# Designing a nanobody against a Burkholderia MoaD/ThiS family protein

Target sequence: MAHLFFAASIQRHIETPEREIDARSVGEAFDTVFGEHPRLRGYILDDQGALRKHLSVFIDGQPIRDRQHLSDELGDASRVYVVQALTGG

Starting nanobody, numbered sequentially along the chain: QVKLQESGGGLVQPGGSLRLSCASSVPLPNFVLLGWYRQAPGKQRELVAGIDNEGKTLYADSVKGRFTISRDDAKNTVFLQMNSLTTEDTAVYYCNALESTDESSSSYWGQGTQVTVSS

Predicted starting complex, target first:
């Protein structure tokens, strides 16, 4: 099962579940947690269902390729990390 | 041109300790997550530990309670304190840094340092 993590900066603003998830893609993992935490959807996704511009997602230390549809595949040991991008000074 | 350089690996007996260091060519706060991964022969690279800019840590279940990640921003260095080592901890350990800005996301890796736990 994949394991989902969130940066402290996100956890400061909204409850986030950090747990193992049975999902084949990033989008599937997010749909599972949105079912449990409905308010999280609007914080993570825009109105078109794409990852919000100021967020990034990494799988095992690599950025995802598909921010629009979140189709990046997950394996049994995948570690998914959701972060808020740093704004320039 | 972010550069990460690991040090502190070596040969240690079971039950022993090692401290790994990762020096960064840029300030650590430029990264959204710093971490350590490891790869044993014949296995996939796996996460060991991570730490963000607010000090939140994460650990693989197999190392919880034995390993501690820390950072020294004044020295641009991330550490991994490894205690109670077993032969299952034998691997090449890699430093990883994740950069995310409004315009891009990038991942940087060091070259790795060998840790060998053997009688």
């Amino acid at each position: 099962m994949a394991h989902l993590f969130f940066a402290a900066s996100i956890q400061r603003h909204i409850e986030t579940p950090e747990r193992e998830i049975d999902a084949r893609s990033v989008g599937e993992a997010f749909d599972t947690v949105f079912g449990e935490h409905p308010r999280l959807r609007g914080y993570i996704l825009d109105d078109q269902g794409a990852l919000r511009k100021h967020l990034s997602v990494f799988i095992d230390g690599q950025p995802i390729r598909d921010r629009q549809h979140l189709s990046d595949e997950l394996g049994d040991a995948s570690r998914v990390y959701v972060v808020q991008a740093l704004t320039g000074g | 041109q972010v550069k990460l350089q690991e040090s502190g690996g070596g040969l240690v007996q079971p039950g022993g300790s090692l401290r790994l260091s990762c020096a960064s060519s840029v300030p650590l706060p430029n990264f959204v997550l710093l971490g350590w991964y490891r790869q044993a022969p014949g296995k996939q690279r796996e996460l060991v530990a991570g730490i963000d800019n607010e000090g939140k840590t994460l650990y693989a279940d197999s190392v919880k309670g034995r390993f501690t990640i820390s950072r020294d921003d004044a020295k641009n260095t991330v550490f991994l304190q490894m205690n109670s080592l077993t032969t299952e901890d034998t691997a090449v350990y890699y430093c990883n840094a994740l950069e995310s800005t409004d315009e891009s996301s990038s991942s940087y890796w060091g070259q790795g340092t060998q840790v060998t736990v053997s009688s």

All structures here are computed, and the effects on binding are predictions that no experiment has tested.

## 1. Positions 54, 58 and 101

The binder mutations Glu54Asn/Leu58Tyr/Thr101Met greatly reduce predicted binding relative to the starting design. In the original CDR2, Glu54 forms a salt bridge with target Arg12, and Leu58 rests against target Phe5 and Tyr81; Thr101 in CDR3 only grazes the target. The variant cannot be placed reliably, so its contacts are unknown. Lost charge pairing and added bulk are both possible causes.

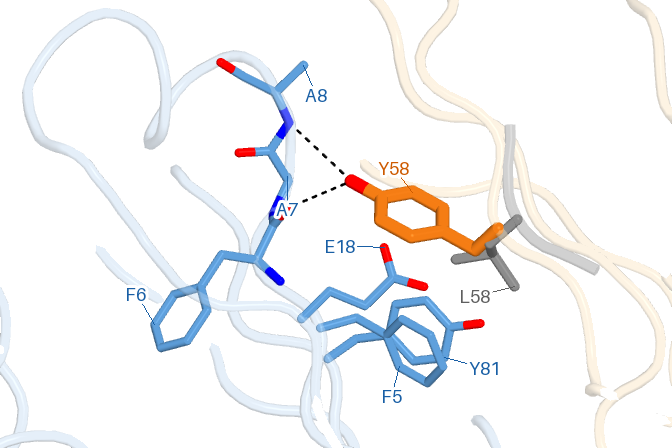
Leu58Tyr near target Phe5 and Tyr81, with the old side chain in gray, the new one in orange and target residues in blue. Each close-up shows one of several predicted models, with close polar atoms joined by dashes; some don't hold up in repeat predictions, and the text doesn't count them.

## 2. Positions 100, 105 and 106

Ser100Lys/Ser105Arg/Ser106Arg scores far below the starting design and yields no dependable model of the complex. Ser100 and Ser105 originally hydrogen-bond to target Ser56 and lie against target Phe58, which Ser106 just brushes. Long cationic side chains may fit poorly on this uncharged patch.

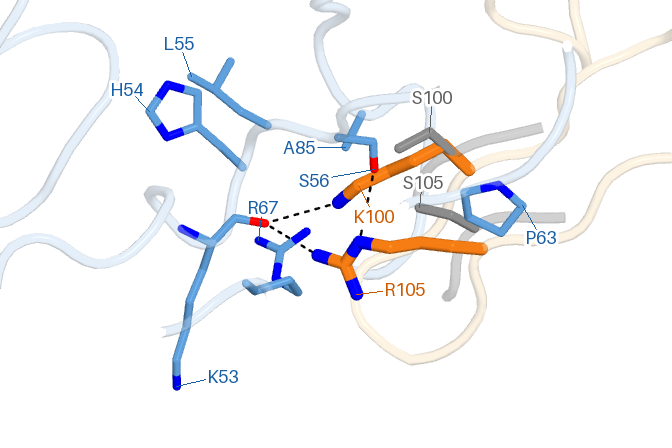
Ser100Lys and Ser105Arg with target Lys53, Ser56, Pro63 and Arg67.

## 3. Positions 96, 98 and 101

With Asn96Thr/Leu98Met/Thr101Gly, predicted binding is reduced. Met98 retains the leucine's contacts with target Phe58 and Gly61, but Thr96 loses the asparagine's faint contact with that glycine, and Gly101 remains peripheral. Binder Glu103 reaches target Lys53 and Arg67, while binder Ser100 leaves target Phe58. CDR3 appears to shift, perhaps because glycine loosens it.

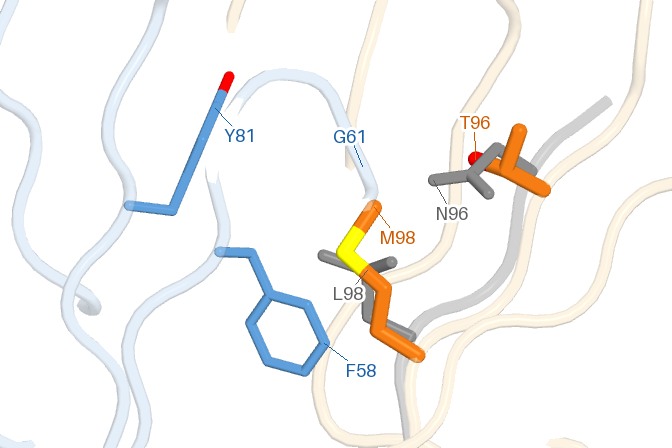
Leu98Met and Asn96Thr beside target Phe58, Gly61 and Tyr81.

## 4. Position 102

Asp102Asn leaves predicted binding essentially unchanged. Both side chains merely skim target Ala85, Leu86 and Thr87, suggesting that the negative charge contributes little at this edge of the interface.

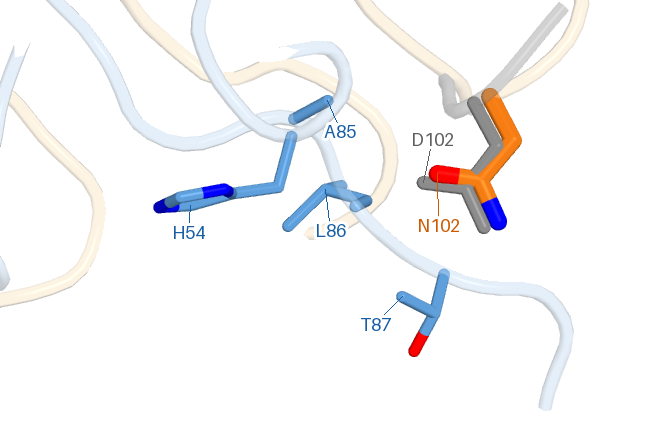
Asp102Asn near target His54, Ala85, Leu86 and Thr87.

## 5. Positions 56, 102 and 106

Lys56Arg/Asp102Asn/Ser106Val scores about level with the starting design. Lys56 hydrogen-bonds to target Gln11 and the Phe6 backbone and pairs with target Glu18; arginine keeps none of these bonds, and neighboring CDR2 contacts also lapse. Asn102 now hydrogen-bonds to target His54, while Val106 stays marginal. Either the gain offsets the losses or the lysine's bonds matter less than they appear to.

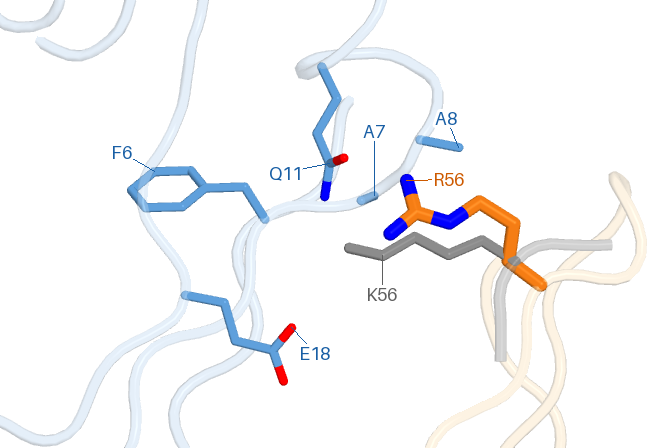
Lys56Arg with target Phe6, Ala8, Gln11 and Glu18.

## 6. Position 102

Predicted binding is about the same with Asp102Gln. The longer amide comes close to target Lys53 but, like aspartate, makes only glancing contacts around target His54 and Thr87. The starting design remains the running best.

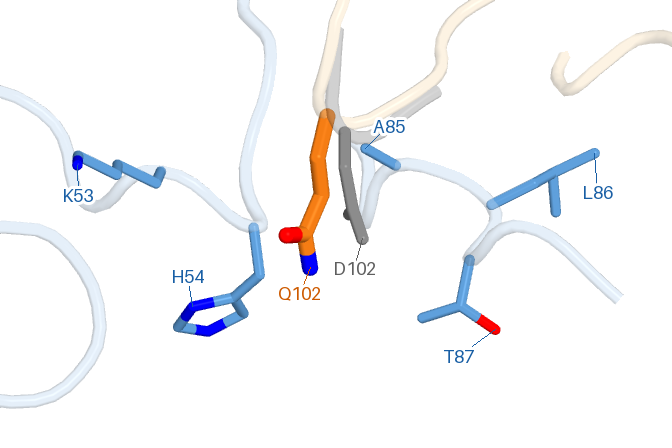
Asp102Gln near target Lys53, His54 and Thr87.

## 7. Positions 30, 33 and 52

Asn30Ile/Leu33Ile/Asp52Asn sharply reduces predicted binding. In CDR1, position 30 stays at the fringe, and Ile33 adds target Val83 to the existing contact with target Tyr81. In CDR2, Asn52 loses the aspartate's hydrogen bond to the target Ala8 backbone, and binder Glu54 and Lys56 also withdraw from that alanine. A loosened CDR2 is a plausible cause, although the branched Ile33 may share responsibility.

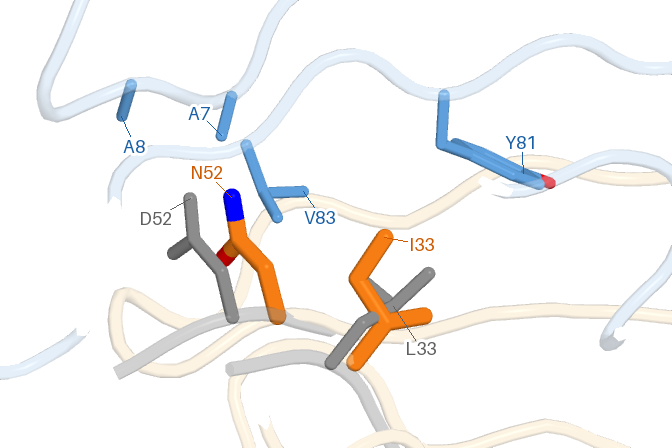
Leu33Ile and Asp52Asn with target Ala7, Ala8, Tyr81 and Val83.

## 8. Positions 100, 106 and 107

Ser100Lys/Ser106Asn/Ser107Phe falls far below the running best. Lys100 gives up the serine's backbone hydrogen bond with target Leu86 and reaches the target Lys53 backbone instead, bringing its charge near target Arg67. Phe107 trades a hydrogen bond to target Gly61 for contact with target Phe58, from which binder Ser105 and Asn106 are now separated. Repulsion and crowding may together displace CDR3.

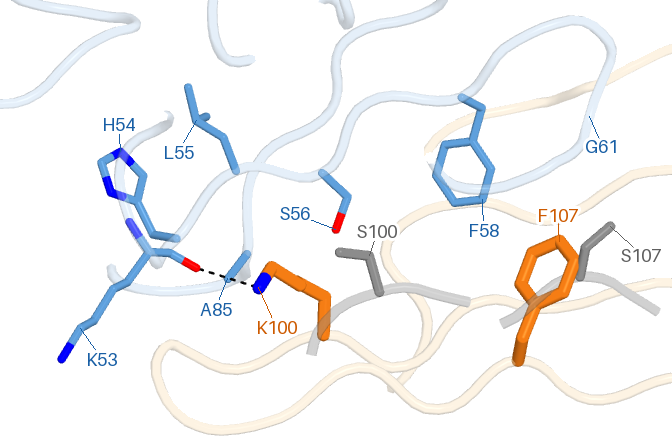
Ser100Lys and Ser107Phe with target Lys53, Ser56, Phe58 and Gly61.

## 9. Positions 53, 100 and 107

Asn53Leu/Ser100Ala/Ser107Gly improves predicted binding and becomes the running best. Leu53 packs against target Leu86, which asparagine only grazed. Ala100 loses the hydrogen bond to target Ser56 but preserves the nonpolar contacts and the backbone bond with target Leu86. Gly107 gives up the bond to target Gly61, and binder Asp52 and Glu54 loosen from target Ala8. The new hydrophobic contact may outweigh these losses, though no mutation is tested alone.

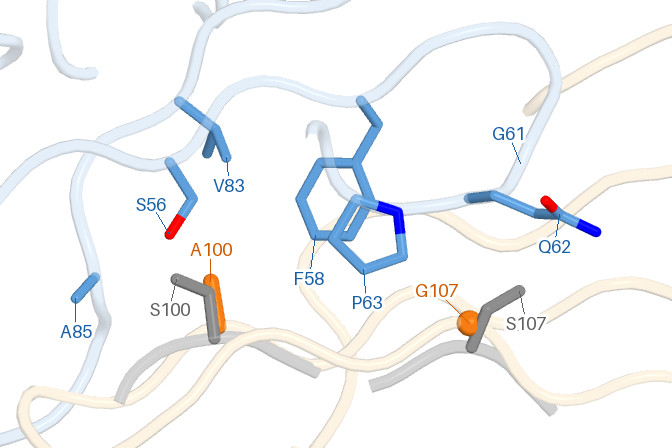
Ser100Ala and Ser107Gly with target Ser56, Phe58, Gly61 and Ala85.

## 10. Positions 52, 58 and 107

Adding Asp52Glu/Leu58Thr/Gly107Leu greatly reduces predicted binding, and no trustworthy binding mode emerges. In the running best, Leu58 contacts target Phe5, whereas Asp52 and Gly107 scarcely reach the target. Shortening position 58 or crowding target Gly61 and Pro63 with leucine could be responsible, but the three effects cannot be separated here.

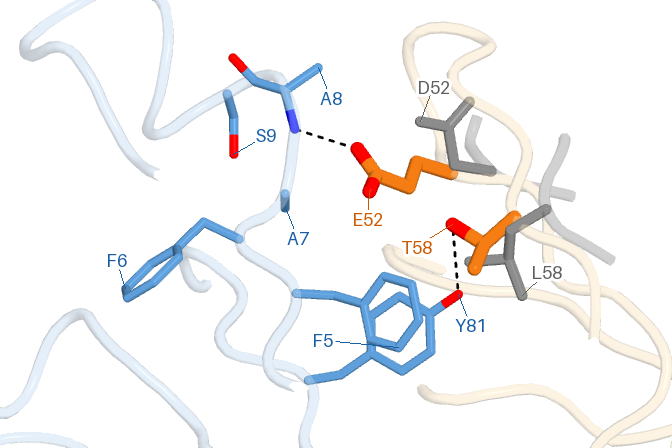
Asp52Glu and Leu58Thr near target Phe5, Ala8 and Tyr81.

## 11. Position 52

Asp52Glu alone scores above the running best and is carried forward. Where aspartate fell short, glutamate hydrogen-bonds to both the target Ala8 backbone and target Tyr81, and lies against that tyrosine and target Ala7. One extra methylene apparently supplies the necessary reach. The previous variant's decline therefore probably involves its other mutations.

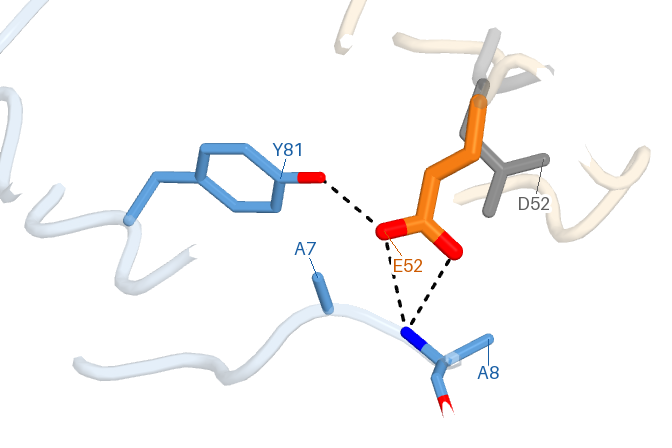
Asp52Glu with target Ala7, Ala8 and Tyr81.

## 12. Position 100

Predicted binding is reduced by Ala100Ile. Isoleucine keeps the contact with target Phe58 and adds target Ser56, Val83 and Ala85, but the backbone hydrogen bond with target Leu86 disappears. A small side chain seems to let the two main chains approach, a benefit that extra packing does not replace.

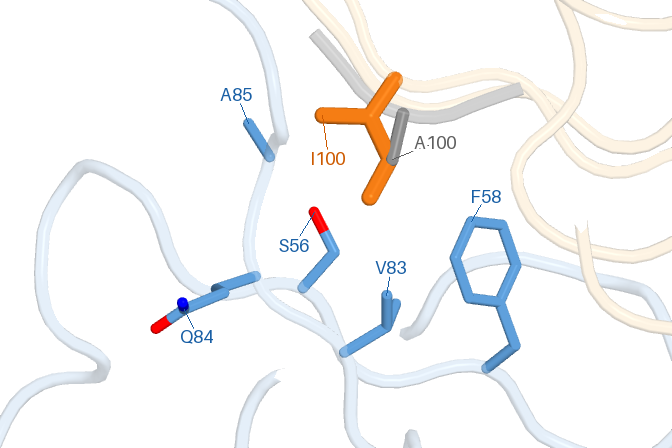
Ala100Ile among target Ser56, Phe58, Val83 and Ala85.

## 13. Positions 33, 54 and 58

Leu33Thr/Glu54Asn/Leu58Ser scores far below the running best, with no credible placement on the target. It removes the leucines that cover target Tyr81 and Phe5, along with the charge that pairs with target Arg12. Small polar residues are probably poor substitutes on these aromatic rings, and the lost salt bridge may add to the cost.

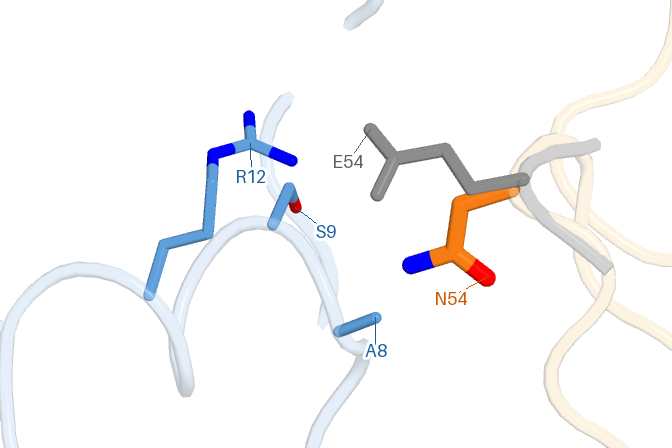
Glu54Asn, laid onto the earlier design's pose, near target Ala8, Ser9 and Arg12.

## 14. Positions 58, 99 and 102

With Leu58Met/Glu99Gln/Asp102Leu, predicted binding is improved, and all three mutations enter the running best. Leu102 settles against target His54, which aspartate only skimmed, and binder Asn96 gains a hydrogen bond to the target Gly61 backbone. Met58 relinquishes target Phe5, and position 99 remains marginal. Since amides at 102 made little difference, nonpolar packing there is a reasonable but unproven explanation.

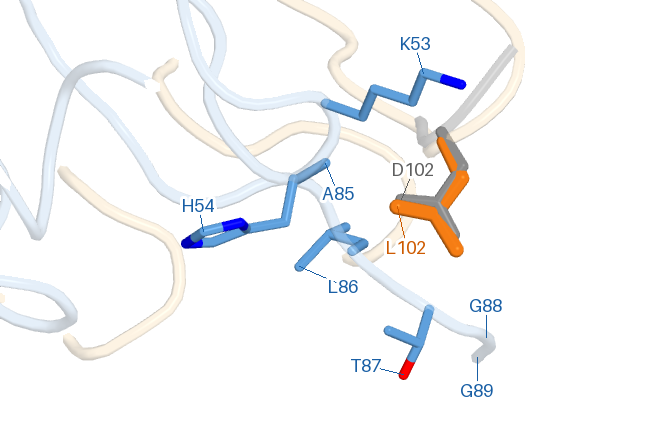
Asp102Leu with target His54, Ala85 and Thr87.

## 15. Positions 33, 53 and 98

Leu33Ile/Leu53Asp/Leu98Asp brings a large reduction in predicted binding. Asp53 abandons target Leu86. Asp98 loses target Tyr81 and sets a carboxylate against target Phe58 and Gly61, where shedding water is probably costly; binder Asn96 also loses its hydrogen bond. Ile33 again adds target Val83, and binder Lys56 and Met58 regain contacts, without making up the deficit.

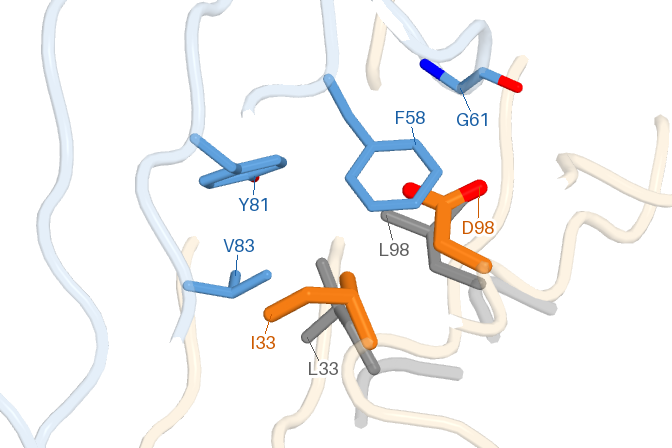
Leu98Asp and Leu33Ile with target Phe58, Gly61, Tyr81 and Val83.

## 16. Position 107

Gly107Glu scores below the running best. Glutamate presses against target Gly61, Gln62 and Pro63, which glycine hardly contacts. Despite small gains elsewhere, binder Asn96 loses its bond to target Gly61 and binder Leu53 leaves target Leu86. The larger residue may nudge the whole nanobody out of position.

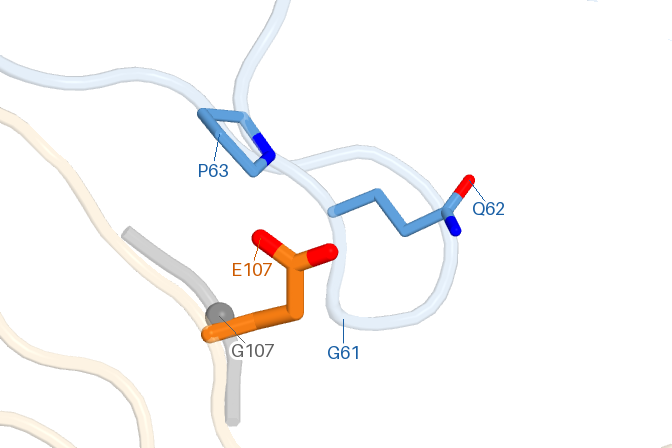
Gly107Glu beside target Gly61, Gln62 and Pro63.

## 17. Positions 56, 98 and 101

Predicted binding declines with Lys56Thr/Leu98Val/Thr101Phe. Thr56 and Phe101 turn weak contacts into packing against target Ala8 and Leu86, respectively. However, the shorter Val98 no longer reaches target Tyr81, and binder Ala100 parts from target Ala85. Peripheral gains may be worth less than these central contacts.

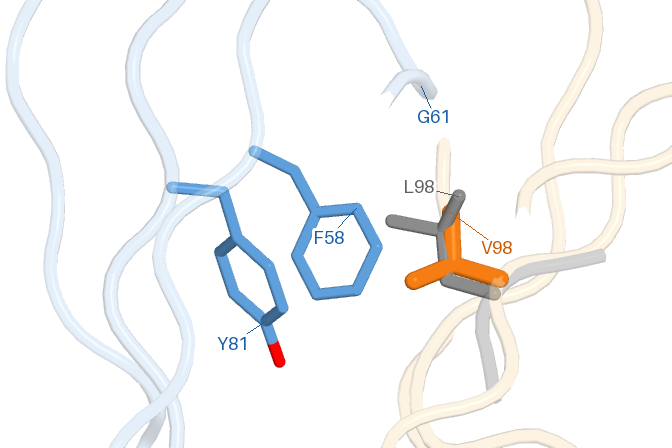
Leu98Val with target Phe58, Gly61 and Tyr81.

## 18. Positions 29, 102 and 105

Pro29Tyr/Leu102Phe/Ser105Phe also reduces predicted binding. Tyr29 stays as peripheral as proline, and Phe102 adds target Thr87 while retaining target His54. Phe105 lies against target Ser56 and Arg67, sacrificing the serine's hydrogen bond to the former and its contacts with target Phe58 and Pro63. Binder Leu53 and Ala100 lose packing too, suggesting that the added bulk disturbs the fit.

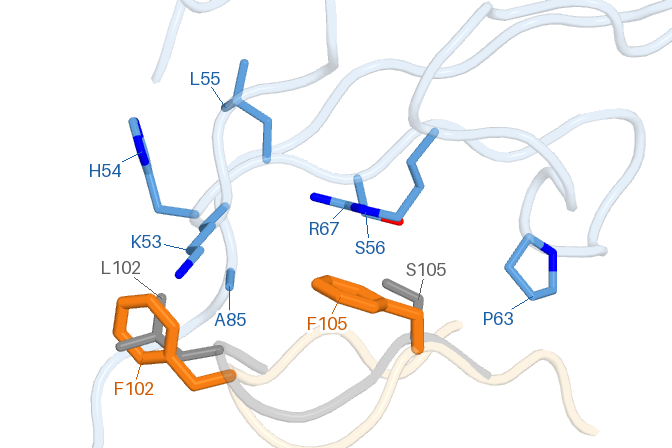
Ser105Phe and Leu102Phe with target His54, Ser56, Pro63 and Arg67.

## What the predictions favor

The best design overall is variant 14, which carries Asp52Glu/Asn53Leu/Leu58Met/Glu99Gln/Ser100Ala/Asp102Leu/Ser107Gly. Its predicted binding is greatly improved over the start, and its interface is modeled with confidence.

Final sequence: QVKLQESGGGLVQPGGSLRLSCASSVPLPNFVLLGWYRQAPGKQRELVAGIELEGKTMYADSVKGRFTISRDDAKNTVFLQMNSLTTEDTAVYYCNALQATLESSSGYWGQGTQVTVSS

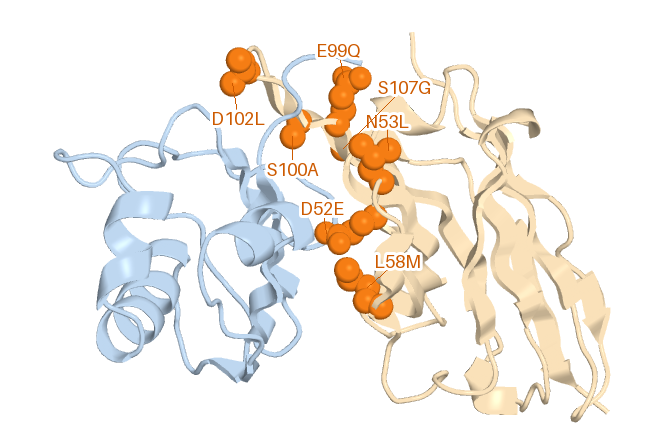
The final complex, with the target in pale blue, the binder in pale orange and side chains that differ from the start as orange spheres.

The predictions favor nonpolar coverage of the target's strand residues Phe58, Tyr81 and Val83 and of the nearby Leu86. Binder Val32, Leu33, Leu53 and Leu98 provide it, with Leu102 extending to target His54. The framework contributes through Tyr37 and Trp109 at the target's Asp60–Gly61 loop and Leu47 at target Arg79.

Polar groups are favored where they reach a partner. Binder Glu52 bonds to target Ala8 and Tyr81, Glu54 pairs with target Arg12, Asn96 bonds to target Gly61, and Ser105 to target Ser56. Only Asp52Glu is shown to help on its own.

Binder positions 100 and 107 are best kept small, the former to preserve backbone pairing with target Leu86. Bulk at either is disfavored even when it adds contacts. On the weaker evidence of combined mutations, the predictions also argue against positive charge at binder positions 100 and 105, aspartate at 53 and 98, and small polar residues at 33 and 58.